The target is odorant binding protein 46, from Neoptera.

Target sequence: MAKMFWNIFVAVSLLGYLEARITLPPEIEAFIDKLHAHCIENSDLTEEDHAAYEVGHKNEALMCYMKCLMLESKWMSSDGEIQYDSIIQNAHPSYADLLTAAINKCRSIENGADLCEKSYNFNYCMHQADPENWFLV

Starting binder: MTKTEIKSKLNQYTQKLRFAARKIVRMEYEGLGDKMTEEKKQSAYDRYDRLEAKVLELQAMLAAA

Folding the sequences together gives this model.
């Protein structure tokens, strides 16, 4: 009882407060929810590991989770090519300027040992490009 | 930590918390909970609580910085 009431009241309040940095349209939030669920299910990363992740704490499960995110969002092709221009072209207007600026700073990243590490390197670059707006899906 | 580092972490944990809160709403009011085991539901509540505690911690650090 108290847990359910707490979640309702706090969730509504926090959602309103937490939108101060970037407001994501509902259709983008729904896509992100599906992407997250799919990639947790298809990687070794647990929800606990995801919740505790801090930028720079690199590990194989995290890197391969990021690869899943990039492949499923079509930000990376199946052969490992990051789709820079497509990402910019398809960006929702609410974040397009911020995303474009970050992408343009990250057009030349290290390939790493595999696509898991390449995906990590790209996401690390995106954080460095805009540390106040970057977050892990 | 610098103010900039605290703000970056605060954004990251705030976004995690926001999506965790949305999941609780979907579980409680939009039928997602009917498709989840009790173990997965409890994990979702625990995740929310942990993220909320971290956000409050970072907010206090920022206010003191």
């Amino acid at each position: 009882m108290a847990k359910m009431f707490w979640n309702i009241f706090v969730a509504v309040s926090l959602l309103g407060y937490l939108e101060a940095r970037i407001t994501l349209p509902p259709e983008i939030e729904a896509f992100i929810d599906k992407l997250h669920a799919h990639c947790i299910e298809n990687s070794d990363l647990t929800e606990e590991d995801h919740a505790a992740y801090e930028v720079g704490h690199k590990n194989e499960a995290l890197m391969c989770y990021m690869k899943c995110l990039m492949l499923e969002s079509k930000w990376m092709s199946s052969d490992g090519e990051i789709q820079y221009d497509s990402i910019i072209q398809n960006a929702h207007p609410s974040y397009a300027d911020l995303l474009t600026a970050a992408i343009n700073k990250c057009r030349s990243i290290e390939n790493g040992a595999d696509l898991c590490e390449k995906s990590y390197n790209f996401n690390y670059c995106m954080h460095q490009a805009d540390p106040e707006n970057w977050f892990l899906v | 930590m610098t103010k900039t580092e605290i703000k970056s972490k605060l954004n990251q944990y705030t976004q995690k918390l926001r999506f965790a809160a949305r999941k609780i709403v979907r579980m409680e009011y939009e039928g997602l909970g009917d498709k989840m085991t009790e173990e997965k539901k409890q994990s979702a509540y625990d995740r929310y609580d942990r993220l909320e505690a971290k956000v409050l911690e970072l907010q206090a650090m920022l206010a003191a910085a």

All structures and binding effects described here were predicted by computation, and none was measured in a laboratory.

The first trial, R18V/Y29W, left the modelled interaction about as strong as before. On the binder's first helix, R18 had rested against target L18 and formed a salt bridge with target E29, while Y29 had touched target I8. Neither new residue kept a steady contact. The binder shifted, and its Q12 and Y13 found hydrogen bonds to the target backbone, which may have offset the losses. The starting sequence remained the working design.

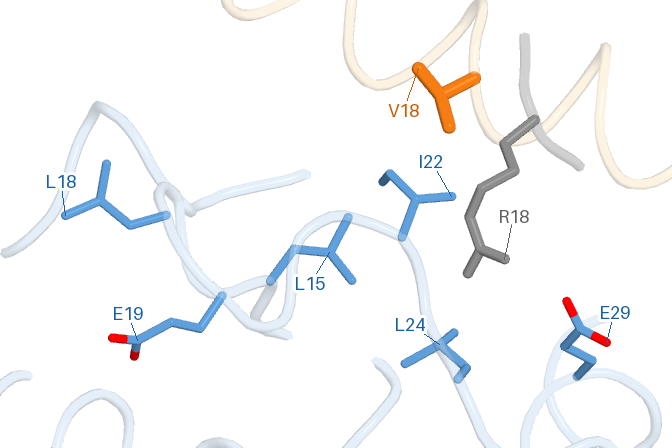
R18V, with the old side chain in gray, the new one in orange and target residues, including L18 and E29, in blue. Only one of the repeated predictions is pictured each time, with dashes for its possible hydrogen bonds; the discussion ignores those that don't recur across predictions.

T4S/R18Q gave a predicted gain and became the working design. Neither threonine nor serine at binder position 4 had a steady partner. Q18 gave up the arginine's contacts and lay against target Y17. The binder moved much as in the first trial: its S8 left target H127 and P131, while its Q12 and Y13 bonded to the backbone of target V55 and A52. Since that movement had brought no gain before, the contacts do not readily explain this one.

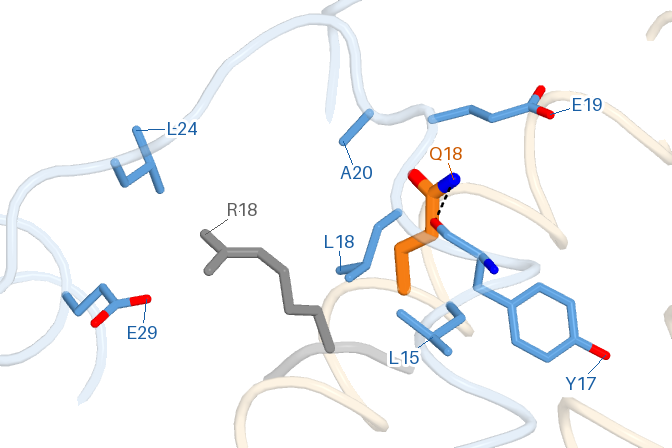
R18Q with target Y17, L18 and E29.

With Y13Q/Y45H came a large predicted loss, and the pair was dropped. Binder Y13 had lain against target E54, hydrogen bonding to it and to the backbone of A52. Y45, on the second helix, had touched target K3 and W6. The variant could not be placed reliably on the target. Glutamine can hydrogen bond but lacks tyrosine's broad ring, a possible cause, though the histidine may also have contributed.

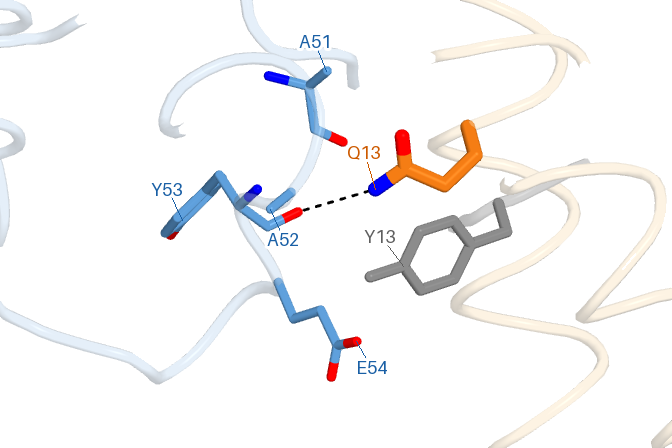
Y13Q with target A52, Y53 and E54.

The modelled interaction got weaker with Q15F/F19W, which was not kept. Binder Q15 had hydrogen bonded to the backbone of target E132. Phenylalanine cannot make that bond, and instead lay among target R21, N133, W134 and F135. W19 touched target L24 and F135, just as F19 had. The added aromatic surface evidently did not pay, perhaps because these neighbouring positions had little room for bulkier rings.

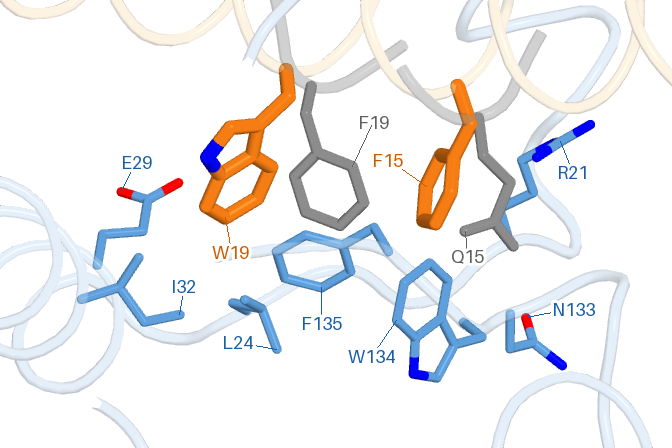
Q15F/F19W with target R21, L24, W134 and F135.

Q15H/Y45M produced a large predicted gain and was carried forward. H15 traded the bond to target E132 for contact with target F135, and M45 let go of target K3 and W6. The binder settled differently, its Q12 leaving target V55 while its S4, K7 and S8 engaged the loop at target P131 and E132. Histidine's compact, polar ring may suit a spot between an aromatic side chain and exposed backbone, but either replacement could have driven the gain.

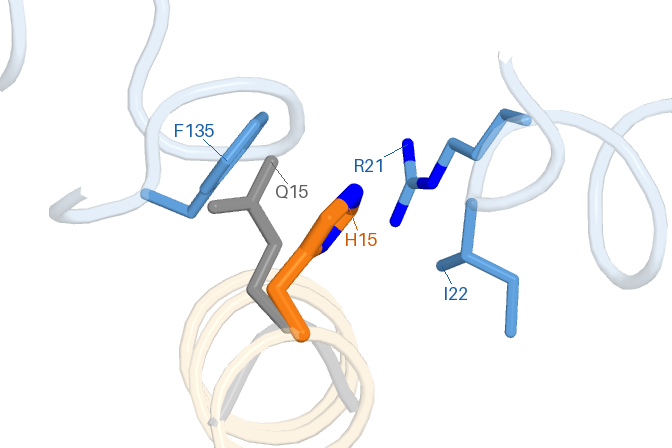
Q15H with target R21, I22 and F135, the old binder laid onto the new pose.

Next, S43Y/R47G weakened the modelled interaction and was set aside. On the second helix, Y43 made fuller contact with target E48 than the serine had. R47, however, had stretched along target E47, E48 and A51 and formed a salt bridge with E48, and glycine kept none of this. The binder shifted, and its K23 and R50 also lost salt bridges. Removing a long side chain and putting flexible glycine in a helix are both plausible costs.

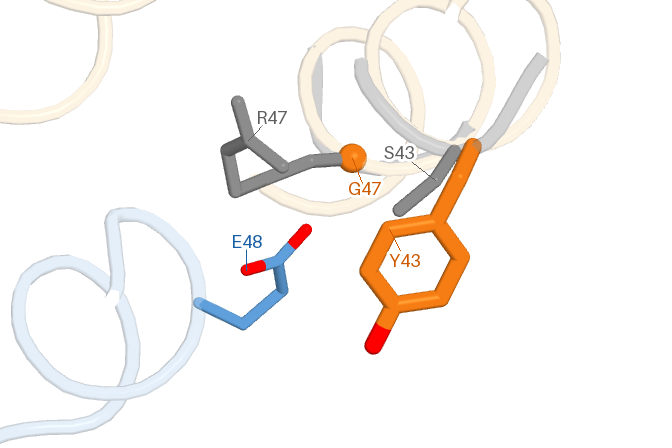
S43Y/R47G with target E48, the old binder laid onto the new pose.

The trial of K7R/F19W ended in a predicted loss, leaving the working design unchanged. R7 added a salt bridge to the lysine's contact with target E132. Binder F19 had by now nestled among target I32, H36, H50, F135 and V137. Tryptophan reached target D33 and the backbone of L136 but lost F135, and salt bridges from binder K23 and R26 disappeared. Both pairs containing F19W had fared worse, suggesting that this largely hydrophobic pocket fits phenylalanine better.

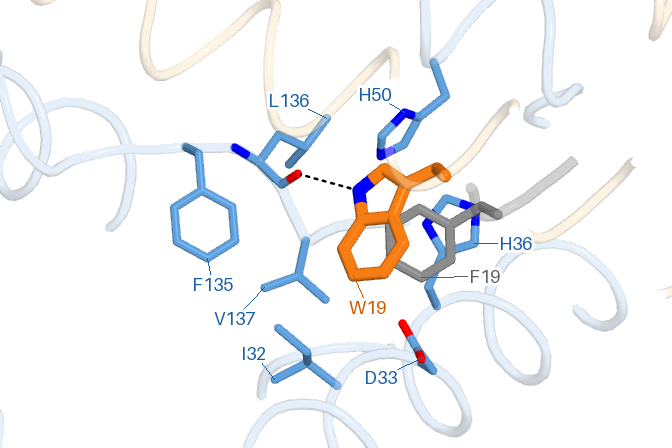
F19W with target I32, H36, H50, F135 and V137.

S8N/R22Q made no appreciable difference to predicted binding and was not adopted. N8 stayed against target P131 without the serine's hydrogen bond to its backbone. Q22 stayed against target D33 but, being uncharged, lost the salt bridge. Binder S4, K7 and N11 also lost touch with target E132. These contacts seemed dispensable here, possibly because exposed polar groups can be satisfied nearly as well by water.

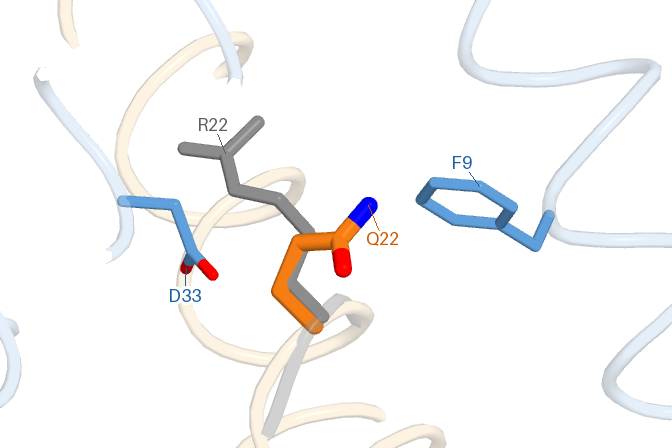
R22Q with target F9 and D33, the old binder laid onto the new pose.

A predicted loss followed Q12N/Q18L, so neither replacement was retained. Binder Q12 had rested on target W134. The shorter asparagine kept that contact, touched F135 and hydrogen bonded to the backbone of L136. The leucine met target L18, where glutamine had lacked a steady partner. Binder R22 lost its salt bridge to target D33, but the previous trial had tolerated that, so the contacts leave this result unexplained.

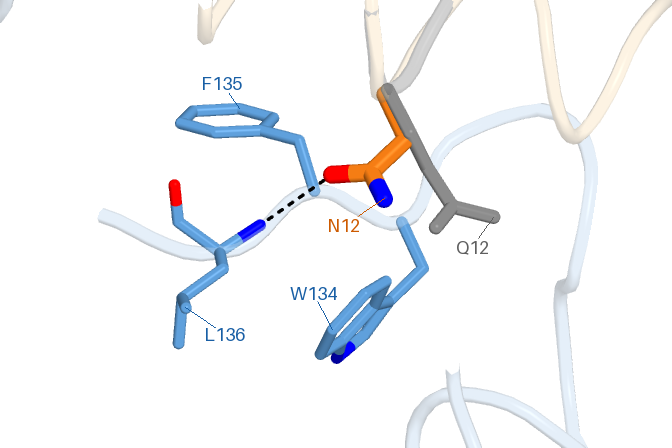
Q12N with target W134, F135 and L136, the old binder laid onto the new pose.

N11G/L51F made the modelled interaction much weaker and was discarded. Binder N11 had lain against target E132 and N133, hydrogen bonding to the backbone of N133 and W134. Glycine offered nothing in its place, and the binder's S4, K7 and S8 lost contacts with the same loop as it moved. F51 touched target A51, as the leucine had. The asparagine's amide probably anchored the loop, although the larger ring at 51 could also have displaced the binder.

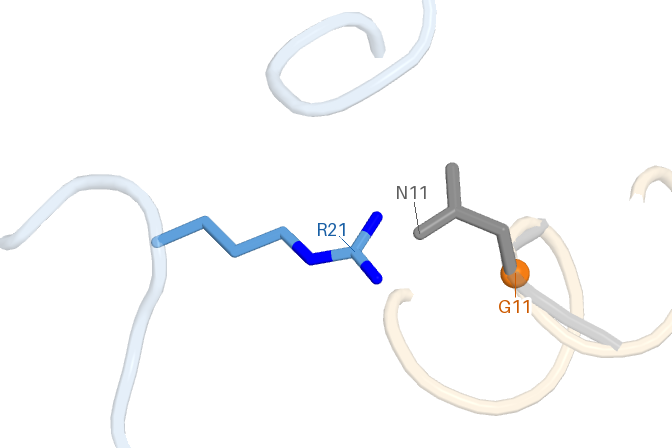
N11G with target R21, the old binder laid onto the new pose.

For S4E/Q12R the predicted loss was large, and the working design stood. Binder S4 had hydrogen bonded to target E132, and Q12 had sat against target W134. No dependable bound arrangement emerged for the variant. Glutamate would bring a negative charge close to E132, and arginine would put a long, charged side chain beside W134. Either might have disrupted the fit.

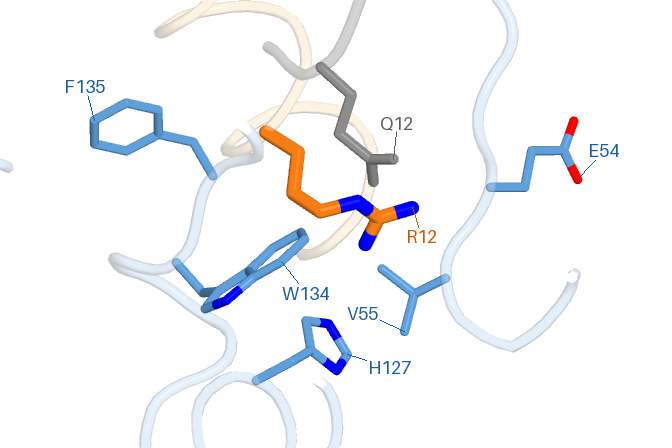
Q12R with target E54, V55, H127 and W134.

Q12L/R50F also greatly weakened the modelled interaction and was dropped. L12 left target W134 for E54, while F50 exchanged a salt bridge with target E48 for contact with A51 and A52. The binder moved, loosening its hold on target P131 and E132. Shorter, charged and hydrophobic residues at binder position 12 had now all accompanied losses, hinting that glutamine's length and neutral amide suit the site, though it was never changed alone.

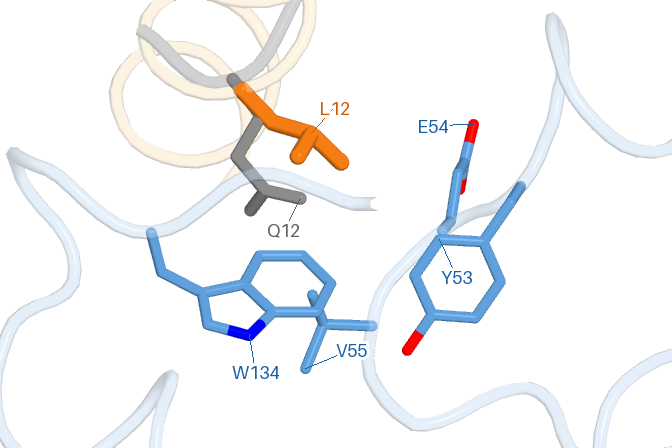
Q12L with target E54, V55 and W134, the old binder laid onto the new pose.

The pair H15F/F19R brought a large predicted loss and went no further. F15 spread across target R21, N133, W134 and F135, where histidine had touched only F135. R19 stayed near F135 but abandoned the rest of the pocket for a salt bridge with target E29, and the binder slid away from P131 and E132. A charged group is probably a poor substitute for a ring in that pocket, though phenylalanine at 15 had also appeared in an earlier loss.

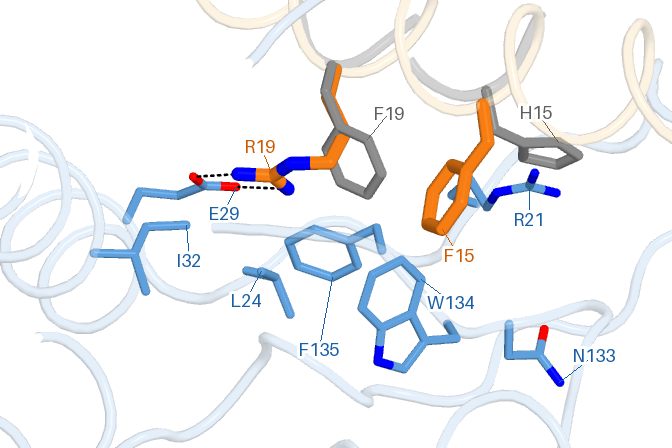
H15F/F19R with target R21, E29, I32 and F135, the old binder laid onto the new pose.

Predicted binding held roughly level with Q18K/R47L, and the pair was not taken up. K18 formed a salt bridge with target E29. L47 lost the arginine's bridge to target E48 but still covered E47, E48 and A51. Set beside the glycine trial, this suggests that covering this surface matters more than charge at binder position 47, unless the new bridge simply balanced the lost one.

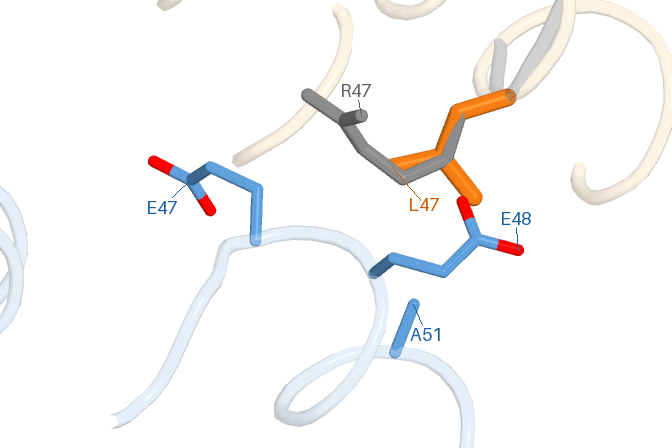
R47L with target E47, E48 and A51, the old binder laid onto the new pose.

Under K9R/N11E the modelled interaction became far weaker, and the variant was rejected. Binder K9 had formed a salt bridge with target E54, and N11 had bonded to the backbone of target N133 and W134. The variant had no trustworthy placement. Arginine preserves the positive charge, whereas glutamate cannot donate hydrogen bonds and would sit near acidic target E132. Together with the glycine result, that makes N11E the likelier cause.

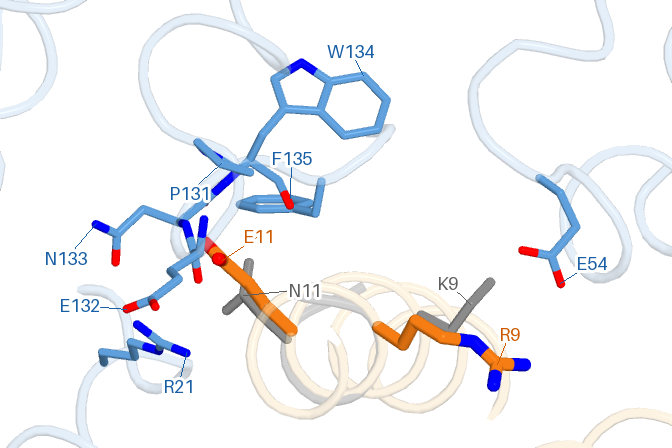
K9R/N11E with target E54, E132, N133 and W134, the variant laid onto the earlier design's pose.

K16Q/R50Q led to a large predicted loss and was not kept. Binder K16 had lain against target A51 and hydrogen bonded to the backbone of A51 and Y53, while R50 had paired with target E48. The variant's position on the target was left uncertain. Lysine's charged tip suits backbone carbonyls at the end of a helix, which shorter, neutral glutamine may serve poorly. Yet both pairs removing R50 had lost heavily, so the cause could lie there too.

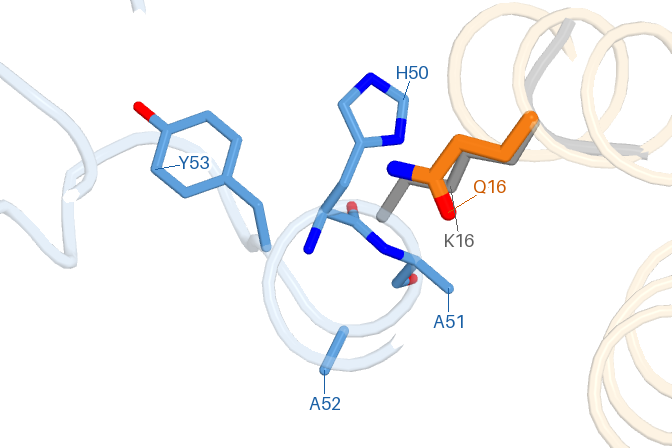
K16Q with target H50, A51 and Y53, the variant laid onto the earlier design's pose.

Q18R/K23Y strengthened the modelled interaction and became the working design. Back at binder position 18, arginine formed salt bridges with target E29 and D33, where glutamine had made no lasting contact. Y23 replaced the lysine's salt bridge to target E47 with contact against that residue, and binder R26 switched from target D33 to E41. Arginine's broad charged head may suit these neighbouring acids in this arrangement. Removing it earlier had done no evident harm, however, and the tyrosine may be responsible.

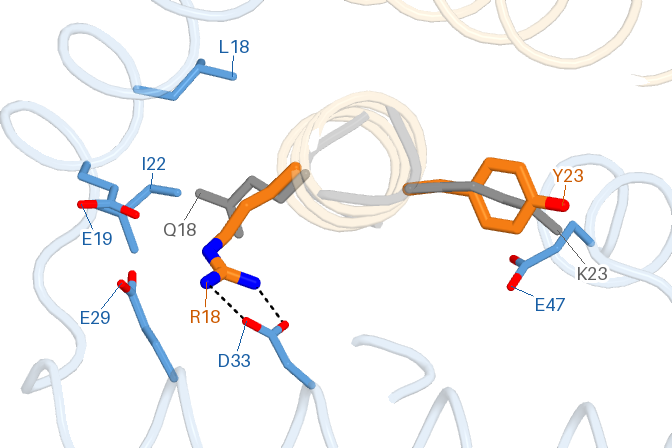
Q18R/K23Y with target E29, D33 and E47, the old binder laid onto the new pose.

The outcome of S8W/R47Y was a large predicted loss, and the pair was discarded. W8 touched target P131 and E132 but lost the serine's backbone hydrogen bond. Y47 kept contact with target E48 and A51 and bonded to the backbone of A52, giving up E47 and the salt bridge. The binder shifted, and its N11 lost contacts with target E132 and N133. Asparagine at 8 and leucine at 47 had been tolerated, so bulk at one or both positions may have dislodged N11.

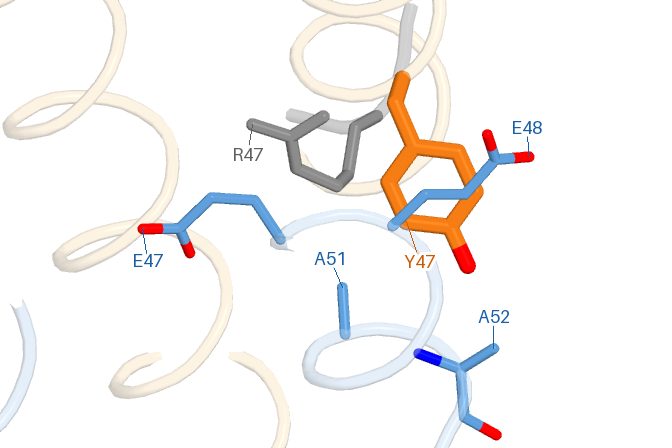
R47Y with target E47, E48, A51 and A52.

The best design overall carried T4S/Q15H/K23Y/Y45M, with position 18 returned to arginine. It showed a large predicted gain over the start, and its interface was modelled with confidence.

Final binder: MTKSEIKSKLNQYTHKLRFAARYIVRMEYEGLGDKMTEEKKQSAMDRYDRLEAKVLELQAMLAAA

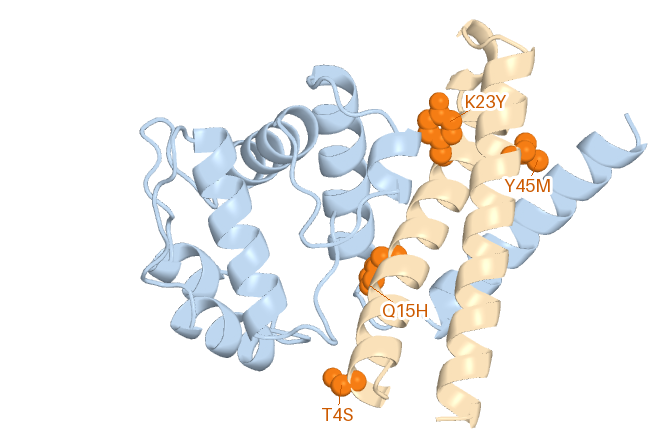
The whole final complex, with the target pale blue, the binder pale orange and the side chains that differ from the start as orange spheres.

The predictions favor a binder whose first helix holds the target's loop from P131 to V137, bearing in mind that replacements were only tested in pairs. They favor asparagine at binder position 11 to bond with the loop's backbone, glutamine at 12 against W134, histidine at 15 against F135, and phenylalanine at 19 in the pocket lined by I32, H36, H50, F135 and V137. Across the interface, they favor binder Y13 against target E54 and K16 at the backbone of A51 and Y53.

Around this core, the predictions favor binder R18 facing target E29 and D33 together with Y23 against E47, R50 paired with target E48, and arginine or leucine covering the surface opposite position 47. The salt bridges from binder R22 and R47 appeared expendable. The changes to avoid are those that accompanied predicted losses: glycine at 11 or 47, acidic residues near target E132, bulky rings at 8 or 47, phenylalanine at 15, and tryptophan or arginine at 19.